The target was Immunity protein 8 from Streptomyces.

Target sequence: MILPLTHERAELVEVVRIGDPAGQLGSRGLSGEVVEVWVEDEAREALGLAAELPDSAKYRCFLPGWGIRAYDIDDPGPDPLFEVAFCFQCNGARIWGRDVPEELRRQDFDAQSPAGRELLRRFRACVAS

Starting nanobody, numbered sequentially along the chain: QVQLVESGGGVVQAGGSLRLSCAASGSNFIIYLMAWYRQAPGNVRRLVAAIKSGSGSTNYEDSVRGRFTISRDNAENTVSLQMNSLKPEDTAIYYCNVNAYNLEARRRENSWGQGTQVTVSS

Structure prediction before any mutation:
Amino acid sequence: MILPLTHERAELVEVVRIGDPAGQLGSRGLSGEVVEVWVEDEAREALGLAAELPDSAKYRCFLPGWGIRAYDIDDPGPDPLFEVAFCFQCNGARIWGRDVPEELRRQDFDAQSPAGRELLRRFRACVAS
Amino acid sequence: QVQLVESGGGVVQAGGSLRLSCAASGSNFIIYLMAWYRQAPGNVRRLVAAIKSGSGSTNYEDSVRGRFTISRDNAENTVSLQMNSLKPEDTAIYYCNVNAYNLEARRRENSWGQGTQVTVSS
């Protein structure tokens, strides 16, 4: 999966649980509840996993359960560098951000790859007992 | 809200040493960056040193490099600034600064201490 170049500056990542997956299809941005924050190495590792996601044929659905908002900790502004919604069921992703190129905004990924399985494990750990 | 308590300021002779401390307290926060700033009379507040809460990576203003050491206590949310070889030019109000994610409000927050006076006499 190709992340925006700004991901190299990201050191804080909000982890978002998407309560209304169907509502994301036409959305102008990621919505849902922040359930965890990853900082520094944990943020970079998660973005590294996302960047390592292999391309895949996607299914026709888009029902994302998880998302991220990535921030530069040196930028005090309220806006994230970018936002991602992941559909691990559908092998589909959406990316939002002011400087995100159009060609990056809709991508497919292999949710069953080692990187996909590990990223989902980390998401689920944020809400698991 | 993160609550900040600063201590350790005072008056010292040139060439002397001081140690500043700042304790951060509160609930529902993830602190990711702690720093010291200073403001001399008639000047803007400027960064002196910063430390990342996870990695412990540090950043120093050039004029204090090799003389000042920022550190964080592993058991406490406390940041310290060890100031050695003090010069009259180091005279300023020193401010603790904490950047944290507020889990309740779900936003990044920047908190400042009250400031502590450091005066270096010749």
């Amino acid at each position: 999966m190709i992340l925006p170049l700004t991901h190299e500056r990201a050191e804080l990542v909000e982890v978002v649980r998407i309560g209304d997956p169907a509502g994301q299809l036409g959305s102008r941005g990621l919505s849902g509840e922040v359930v965890e924050v990853w900082v520094e190495d944990e943020a970079r590792e998660a973005l590294g996993l996302a960047a390592e996601l292999p391309d895949s044929a996607k299914y026709r659905c888009f029902l994302p359960g998880w998302g991220i908002r990535a921030y530069d900790i040196d930028d005090p502004g309220p806006d994230p560098l970018f936002e991602v919604a992941f559909c691990f069921q559908c092998n589909g992703a959406r990316i939002w951000g002011r400087d995100v190129p159009e060609e990056l905004r809709r991508q497919d990924f292999d949710a069953q790859s080692p990187a996909g399985r590990e990223l989902l494990r980390r998401f689920r750990a944020c809400v698991a007992s | 809200q993160v609550q900040l308590v600063e201590s350790g300021g005072g008056v010292v002779q040139a060439g002397g040493s001081l140690r500043l401390s700042c304790a951060a307290s509160g609930s529902n926060f993830i602190i990711y960056l702690m720093a010291w700033y200073r403001q001399a009379p008639g000047n803007v507040r400027r960064l002196v040193a910063a430390i990342k809460s996870g990695s412990g990576s540090t950043n120093y203003e050039d004029s204090v490099r090799g003389r000042f050491t920022i550190s964080r206590d592993n058991a406490e949310n406390t940041v310290s600034l060890q100031m050695n070889s003090l010069k009259p030019e180091d005279t300023a109000i020193y401010y603790c600064n904490v950047n944290a994610y507020n889990l309740e409000a779900r936003r990044r927050e920047n908190s400042w201490g009250q400031g502590t006076q450091v005066t270096v006499s010749s």

Every structure and every effect on binding described here came from computation, not from an experiment.

With Tyr32→Phe, Lys52→Arg and Ser55→Gly introduced, the nanobody's predicted affinity for the target fell sharply. In the starting design, Tyr32 in CDR1 rested on target Leu12 and Ile73. In CDR2, Lys52 formed a salt bridge with target Glu11 and lay against Glu40 and Ile73, while Ser55 hydrogen-bonded to target Glu40 through both backbone and side chain. The mutant could not be placed reliably on the target. Losing the serine hydroxyl was one plausible cost, but the three effects could not be separated, and the starting sequence remained the working design.

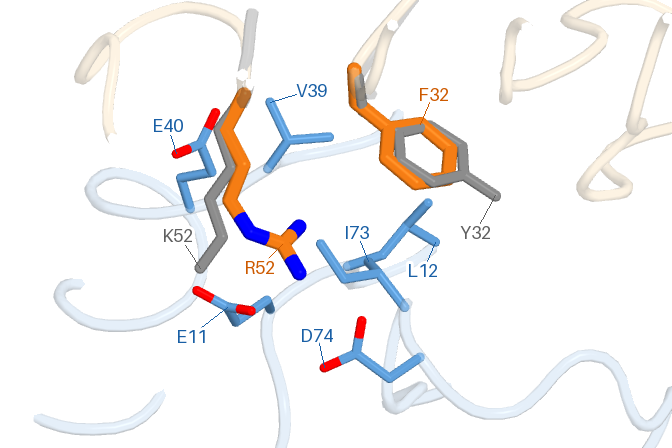
Lys52→Arg and Tyr32→Phe overlaid on the earlier pose near target Glu11, Leu12 and Ile73, with old side chains gray, new ones orange and target residues blue. Each close-up shows one of several predicted models, with close polar atoms joined by dashes; the description keeps to bonds found in a majority of the models.

Grafting Ile30→Lys onto the working design left its modelled grip on the target about the same. This CDR1 isoleucine had only grazed target Val37, whereas the lysine lay against that valine and hydrogen-bonded to its backbone. The new bond may have just repaid the cost of restraining a flexible, well-solvated side chain. The substitution was not kept.

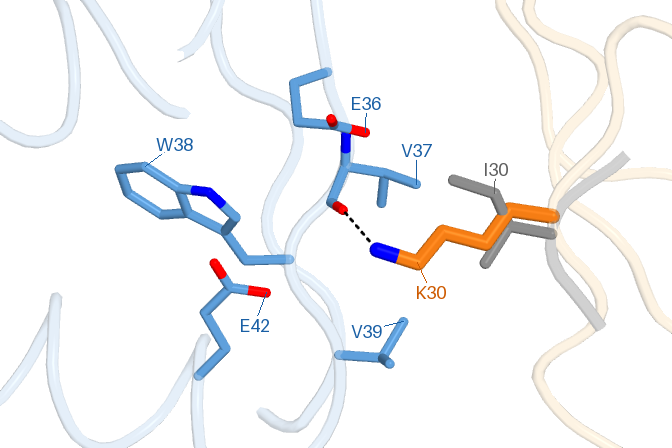
Ile30→Lys beside target Glu36, Val37, Trp38 and Val39.

The predicted affinity of the Gly54→His, Ser55→Gly and Tyr101→Arg mutant sank far below that of the working design. Binder Gly54 and Ser55 had both hydrogen-bonded to target Glu40. Tyr101 in CDR3 had hydrogen-bonded to target Glu14 while covering it, Val34 and Val37. Arginine could in principle pair with a glutamate, but it would be a poor replacement for a ring lying over two valines. With no dependable pose and two other changes present, that remained a guess.

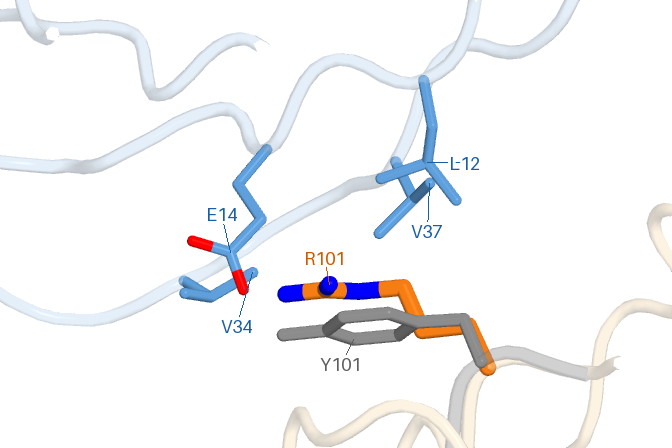
Tyr101→Arg superimposed on the earlier pose, with target Leu12, Glu14, Val34 and Val37.

What Ile30→Tyr, Gly54→His and Ser55→Arg produced was weaker predicted binding. Binder Ile30 had little contact to lose, but the other two substitutions put bulky side chains where small CDR2 residues had held target Glu40. Crowding or a change in loop shape could have disturbed those hydrogen bonds, although the modelled complex was too uncertain to show it.

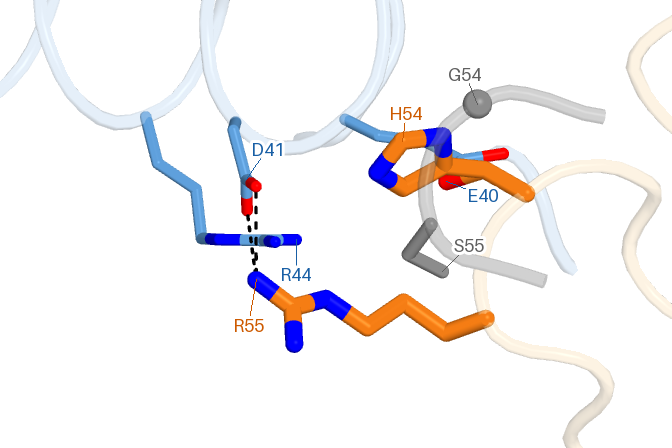
Ser55→Arg and Gly54→His near target Glu40, Asp41 and Arg44.

On its own, Leu103→Phe was predicted to make the nanobody bind worse. This CDR3 leucine had made no consistent contact with the target, and the mutant settled into no clear binding arrangement, so the contacts did not explain the loss.

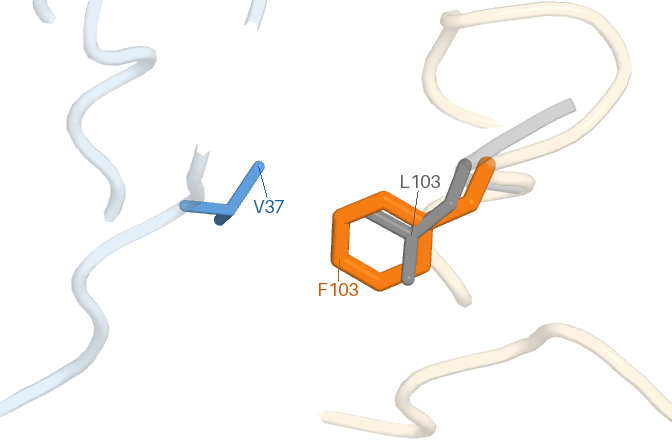
Leu103→Phe shown with target Val37.

With Lys52→Tyr in place, computed binding was much weaker than for the working design. The lysine had offered both a positive charge to target Glu11 and a slender hydrocarbon stem to Glu40 and Ile73. No trustworthy pose emerged for the tyrosine, but as the only change it accounted for the loss. The likely reading was that this acidic part of the target suited a flexible cation better than a rigid, neutral ring.

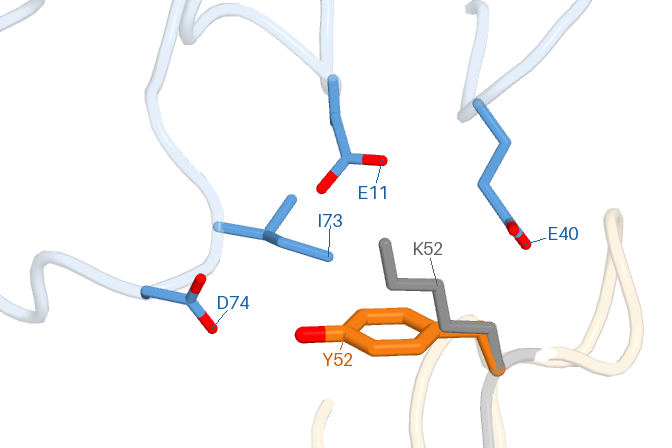
Lys52→Tyr overlaid on the earlier pose among target Glu11, Glu40, Ile73 and Asp74.

Once Ile30→Pro, Tyr101→His and Arg108→Tyr were introduced, the expected affinity fell. Arg108 in CDR3 had leaned on target Leu12 and Tyr71 and hydrogen-bonded to the backbone of Asp75 and Gly77. Tyrosine would struggle to reproduce those bonds, histidine might not reach target Glu14 as binder Tyr101 had, and proline could have constrained CDR1. The mutant's position was too poorly defined to choose among these explanations.

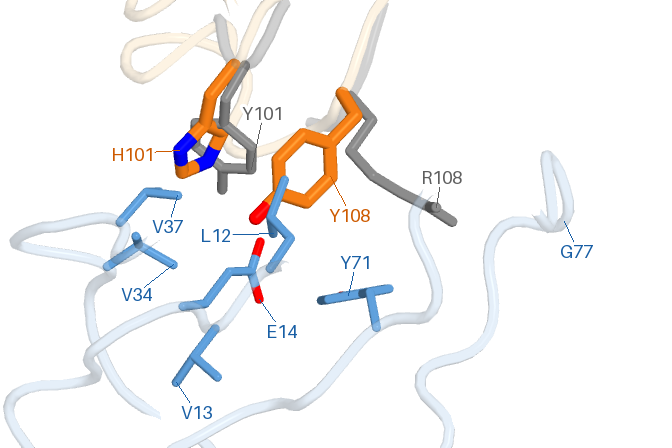
Arg108→Tyr and Tyr101→His laid onto the earlier pose, with target Leu12, Glu14, Val34, Val37 and Tyr71.

Adding Ile30→Lys, Gly54→Arg and Leu103→Phe to the working design greatly improved its predicted grip. Binder Arg54 kept the backbone hydrogen bond that glycine had made to target Glu40, lay along the target from Val39 to Glu42, and formed salt bridges with the helical residues Asp41 and Glu42. Binder Lys30 paired with target Glu36 and bonded to the backbone of Val37. Binder Phe103, unlike the leucine, settled onto the target strand at Val34, Glu36 and Val37. Meanwhile, binder Arg106 gave up its salt bridge to target Glu33 and its contact with Val34.

The chemistry looked complementary, with two new cations meeting carboxylates and a ring covering valines. Still, Ile30→Lys alone had been neutral and Leu103→Phe alone unfavorable, so the gain could have come from Arg54 or from the substitutions supporting one another. All three were carried forward in the new working design.

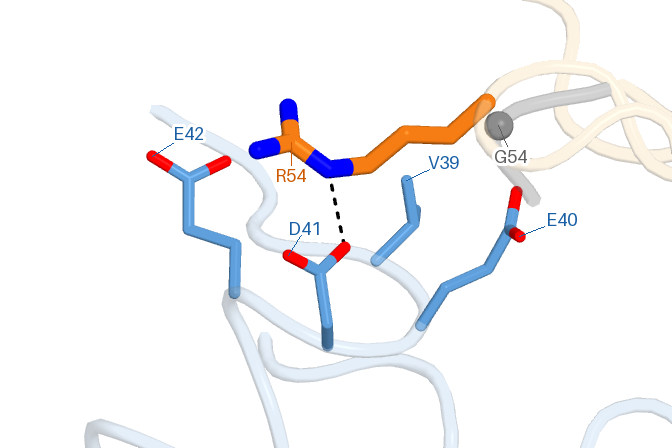
Gly54→Arg alongside target Val39, Glu40, Asp41 and Glu42.

The Ser55→Arg, Phe103→Ile and Arg108→Tyr mutant had a computed affinity far below that of the new working design. It altered three contact points at once: the serine bonded to target Glu40, the ring over target Val34 and Val37, and the arginine that now bonded to the target backbone at Asp72, Asp75 and Gly77. The prediction gave no reliable complex, and no single substitution could be blamed.

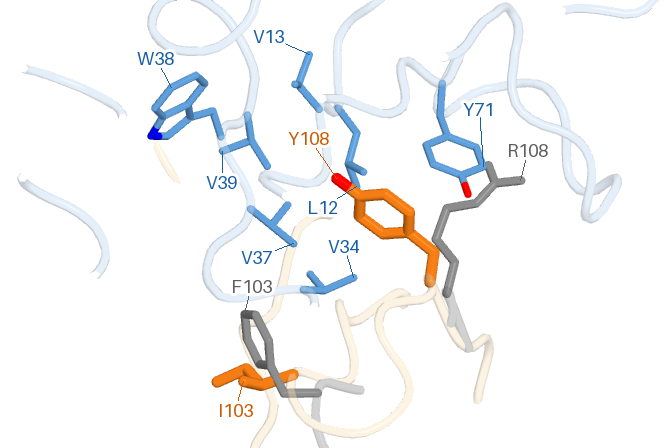
Arg108→Tyr and Phe103→Ile superimposed on the earlier pose near target Leu12, Val34, Val37 and Tyr71.

Together, Ser53→Gly, Ser55→Glu and Phe103→Leu produced much weaker predicted binding. In CDR2, Gly53 gained a backbone hydrogen bond to target Glu40, which the serine had only brushed. Binder Glu55 kept its own backbone bond to Glu40, bonded to the backbone of target Asp41 and formed a salt bridge with target Arg44, but it also brought a negative charge close to Glu40. Binder Leu103 only skimmed the strand that phenylalanine had covered. Elsewhere, target Glu42 switched partners from binder Arg54 to Lys30, and binder Arg106 regained target Glu33. Charge repulsion and lost aromatic packing may have outweighed these additions, a reminder that new polar contacts need not improve a design.

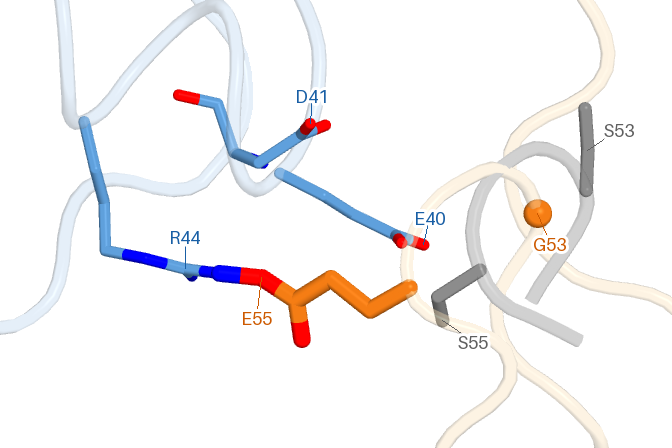
Ser55→Glu and Ser53→Gly with target Glu40, Asp41 and Arg44.

The single substitution Arg108→Phe made the nanobody bind better in the prediction. The arginine's hydrogen bonds to the target backbone disappeared, but the phenylalanine stayed against target Leu12 and Tyr71 and added contacts with Glu14 and Pro76. This largely nonpolar patch probably rewarded a ring more than it did hydrogen bonds that had to compete with water. Tyrosine at this position had appeared only alongside other changes, so those losses had said little about aromatics here. Phe108 joined the working design.

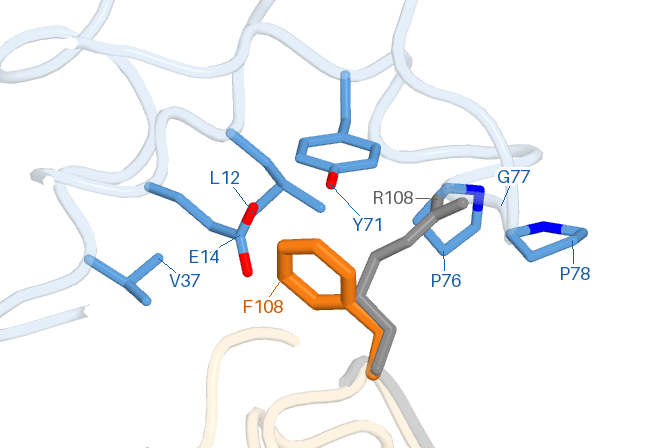
Arg108→Phe among target Leu12, Glu14, Tyr71 and Pro76.

With Leu33→Thr, Lys52→Arg and Arg106→Pro in place, modelled binding was stronger than for the working design. Binder Lys52 had paired with target Glu11 and touched Glu40. The arginine paired with target Asp74 instead and lay against both Glu40 and Ile73, perhaps helped by its longer reach and flat guanidinium group. Thr33 in CDR1 just reached target Ile73, where leucine had made no steady contact, and Pro106 in CDR3 gave up only glancing contacts with target Glu14 and Gly32.

Position 52 showed the clearest change in contacts, but the threonine or a loop stiffened by proline could also have contributed. Lys52→Arg had been in the unfavorable first mutant too, which suggested that the accompanying residues mattered. All three substitutions were kept.

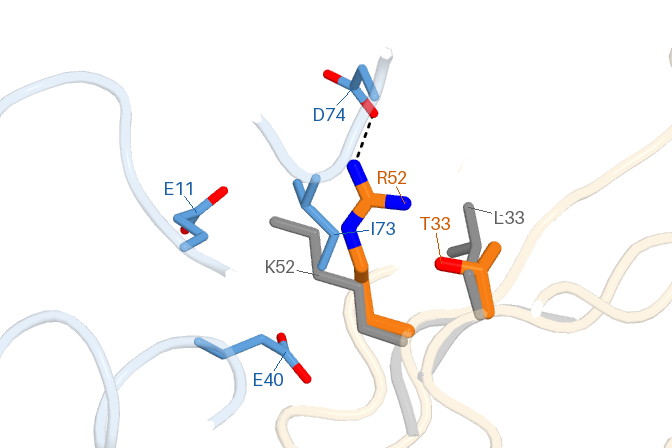
Lys52→Arg and Leu33→Thr near target Glu11, Glu40, Ile73 and Asp74.

When Tyr32→Val, Ser53→Arg and Phe108→Ser were introduced, predicted affinity dropped steeply. Binder Val32 retained the tyrosine's contacts with target Val39 and Ile73 but no longer reached Leu12. Binder Ser108 kept only a faint touch on that leucine and lost target Glu14, Tyr71 and Pro76, while Arg53 engaged target Glu40 no more than serine had. Binder Arg52 picked up a salt bridge to target Glu11, and Tyr101 a contact with target Leu12, but these apparently could not make up for removing two rings from the nonpolar surface.

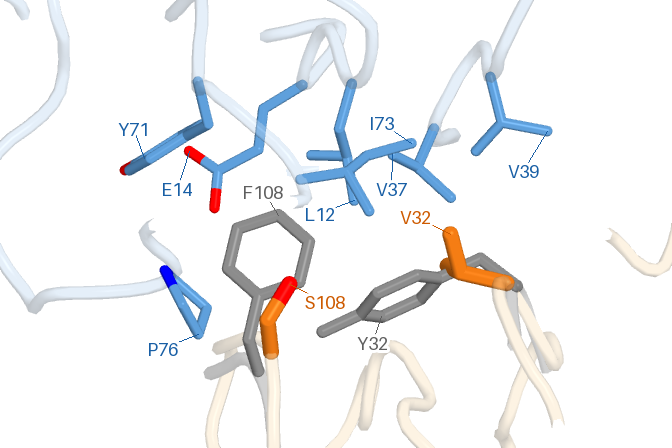
Tyr32→Val and Phe108→Ser with target Leu12, Val39, Tyr71, Ile73 and Pro76.

Putting Tyr101→Leu into the working design greatly loosened its computed grip. The tyrosine had hydrogen-bonded to target Glu14 and spanned Glu14, Val34 and Val37. Leucine held on to Val37 alone, and the nanobody took up a different pose. Hydrophobicity by itself seemed insufficient here, although this mutant could not distinguish the value of the ring from that of its hydroxyl.

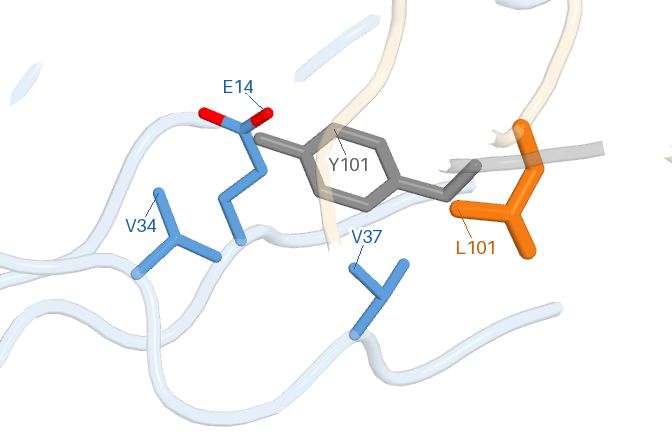
Tyr101→Leu beside target Glu14, Val34 and Val37.

The expected affinity of the Arg52→Gln, Ser53→Asp and Phe103→Leu mutant came out far below that of the working design. Glutamine removed the charge that had paired with target Asp74, aspartate added an acid at a position bordering target Glu40, and leucine removed the ring over target Val34, Glu36 and Val37. Each was a plausible liability, but no credible pose was available to show what had happened.

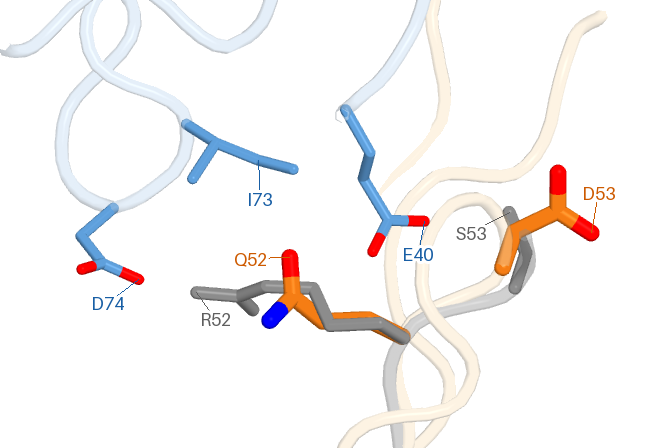
Arg52→Gln and Ser53→Asp overlaid on the earlier pose near target Glu40, Ile73 and Asp74.

The best design overall carried Ile30→Lys, Leu33→Thr, Lys52→Arg, Gly54→Arg, Leu103→Phe, Arg106→Pro and Arg108→Phe. It was predicted to bind far better than the starting nanobody, and its interface was modelled with confidence.

Final sequence: QVQLVESGGGVVQAGGSLRLSCAASGSNFKIYTMAWYRQAPGNVRRLVAAIRSRSGSTNYEDSVRGRFTISRDNAENTVSLQMNSLKPEDTAIYYCNVNAYNFEAPRFENSWGQGTQVTVSS

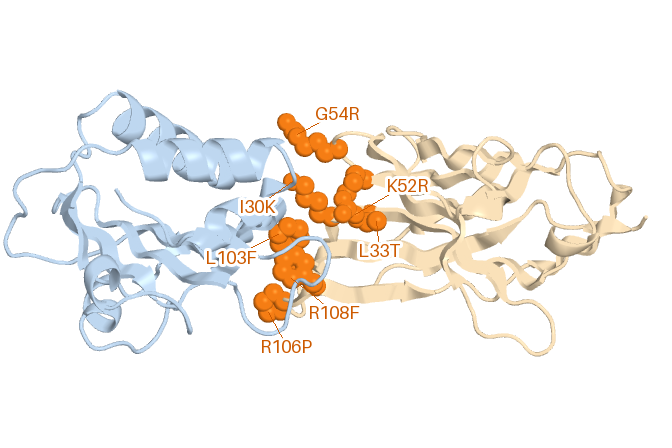
The whole final complex, with the target pale blue, the binder pale orange and the side chains that differ from the start as orange spheres.

Taken together, the predictions favored a binder that met this target's acidic residues with long, positively charged side chains: Lys30 for target Glu36, Arg52 for target Asp74 and Arg54 for target Asp41. They also favored aromatic rings over its nonpolar surface, with Tyr32 on target Leu12, Val39 and Ile73, Tyr101 and Phe103 on target Val34 and Val37, and Phe108 on target Leu12, Tyr71 and Pro76. Hydrogen bonds from binder Tyr101 to target Glu14, and from binder Ser55 and the Arg54 backbone to target Glu40, rounded out the interface. Single substitutions gave the firmest support for a cation at binder position 52, tyrosine at 101 and phenylalanine at 108, whereas Phe103 was favored only in the company of Lys30 and Arg54.

The predictions argued against a neutral residue at binder position 52, against shrinking the interface aromatics, and, less directly, against placing acids near target Glu40. Every mutant that replaced binder Ser55 also fared worse, always with other changes present, so keeping a small hydrogen-bonding side chain there looked the safest choice.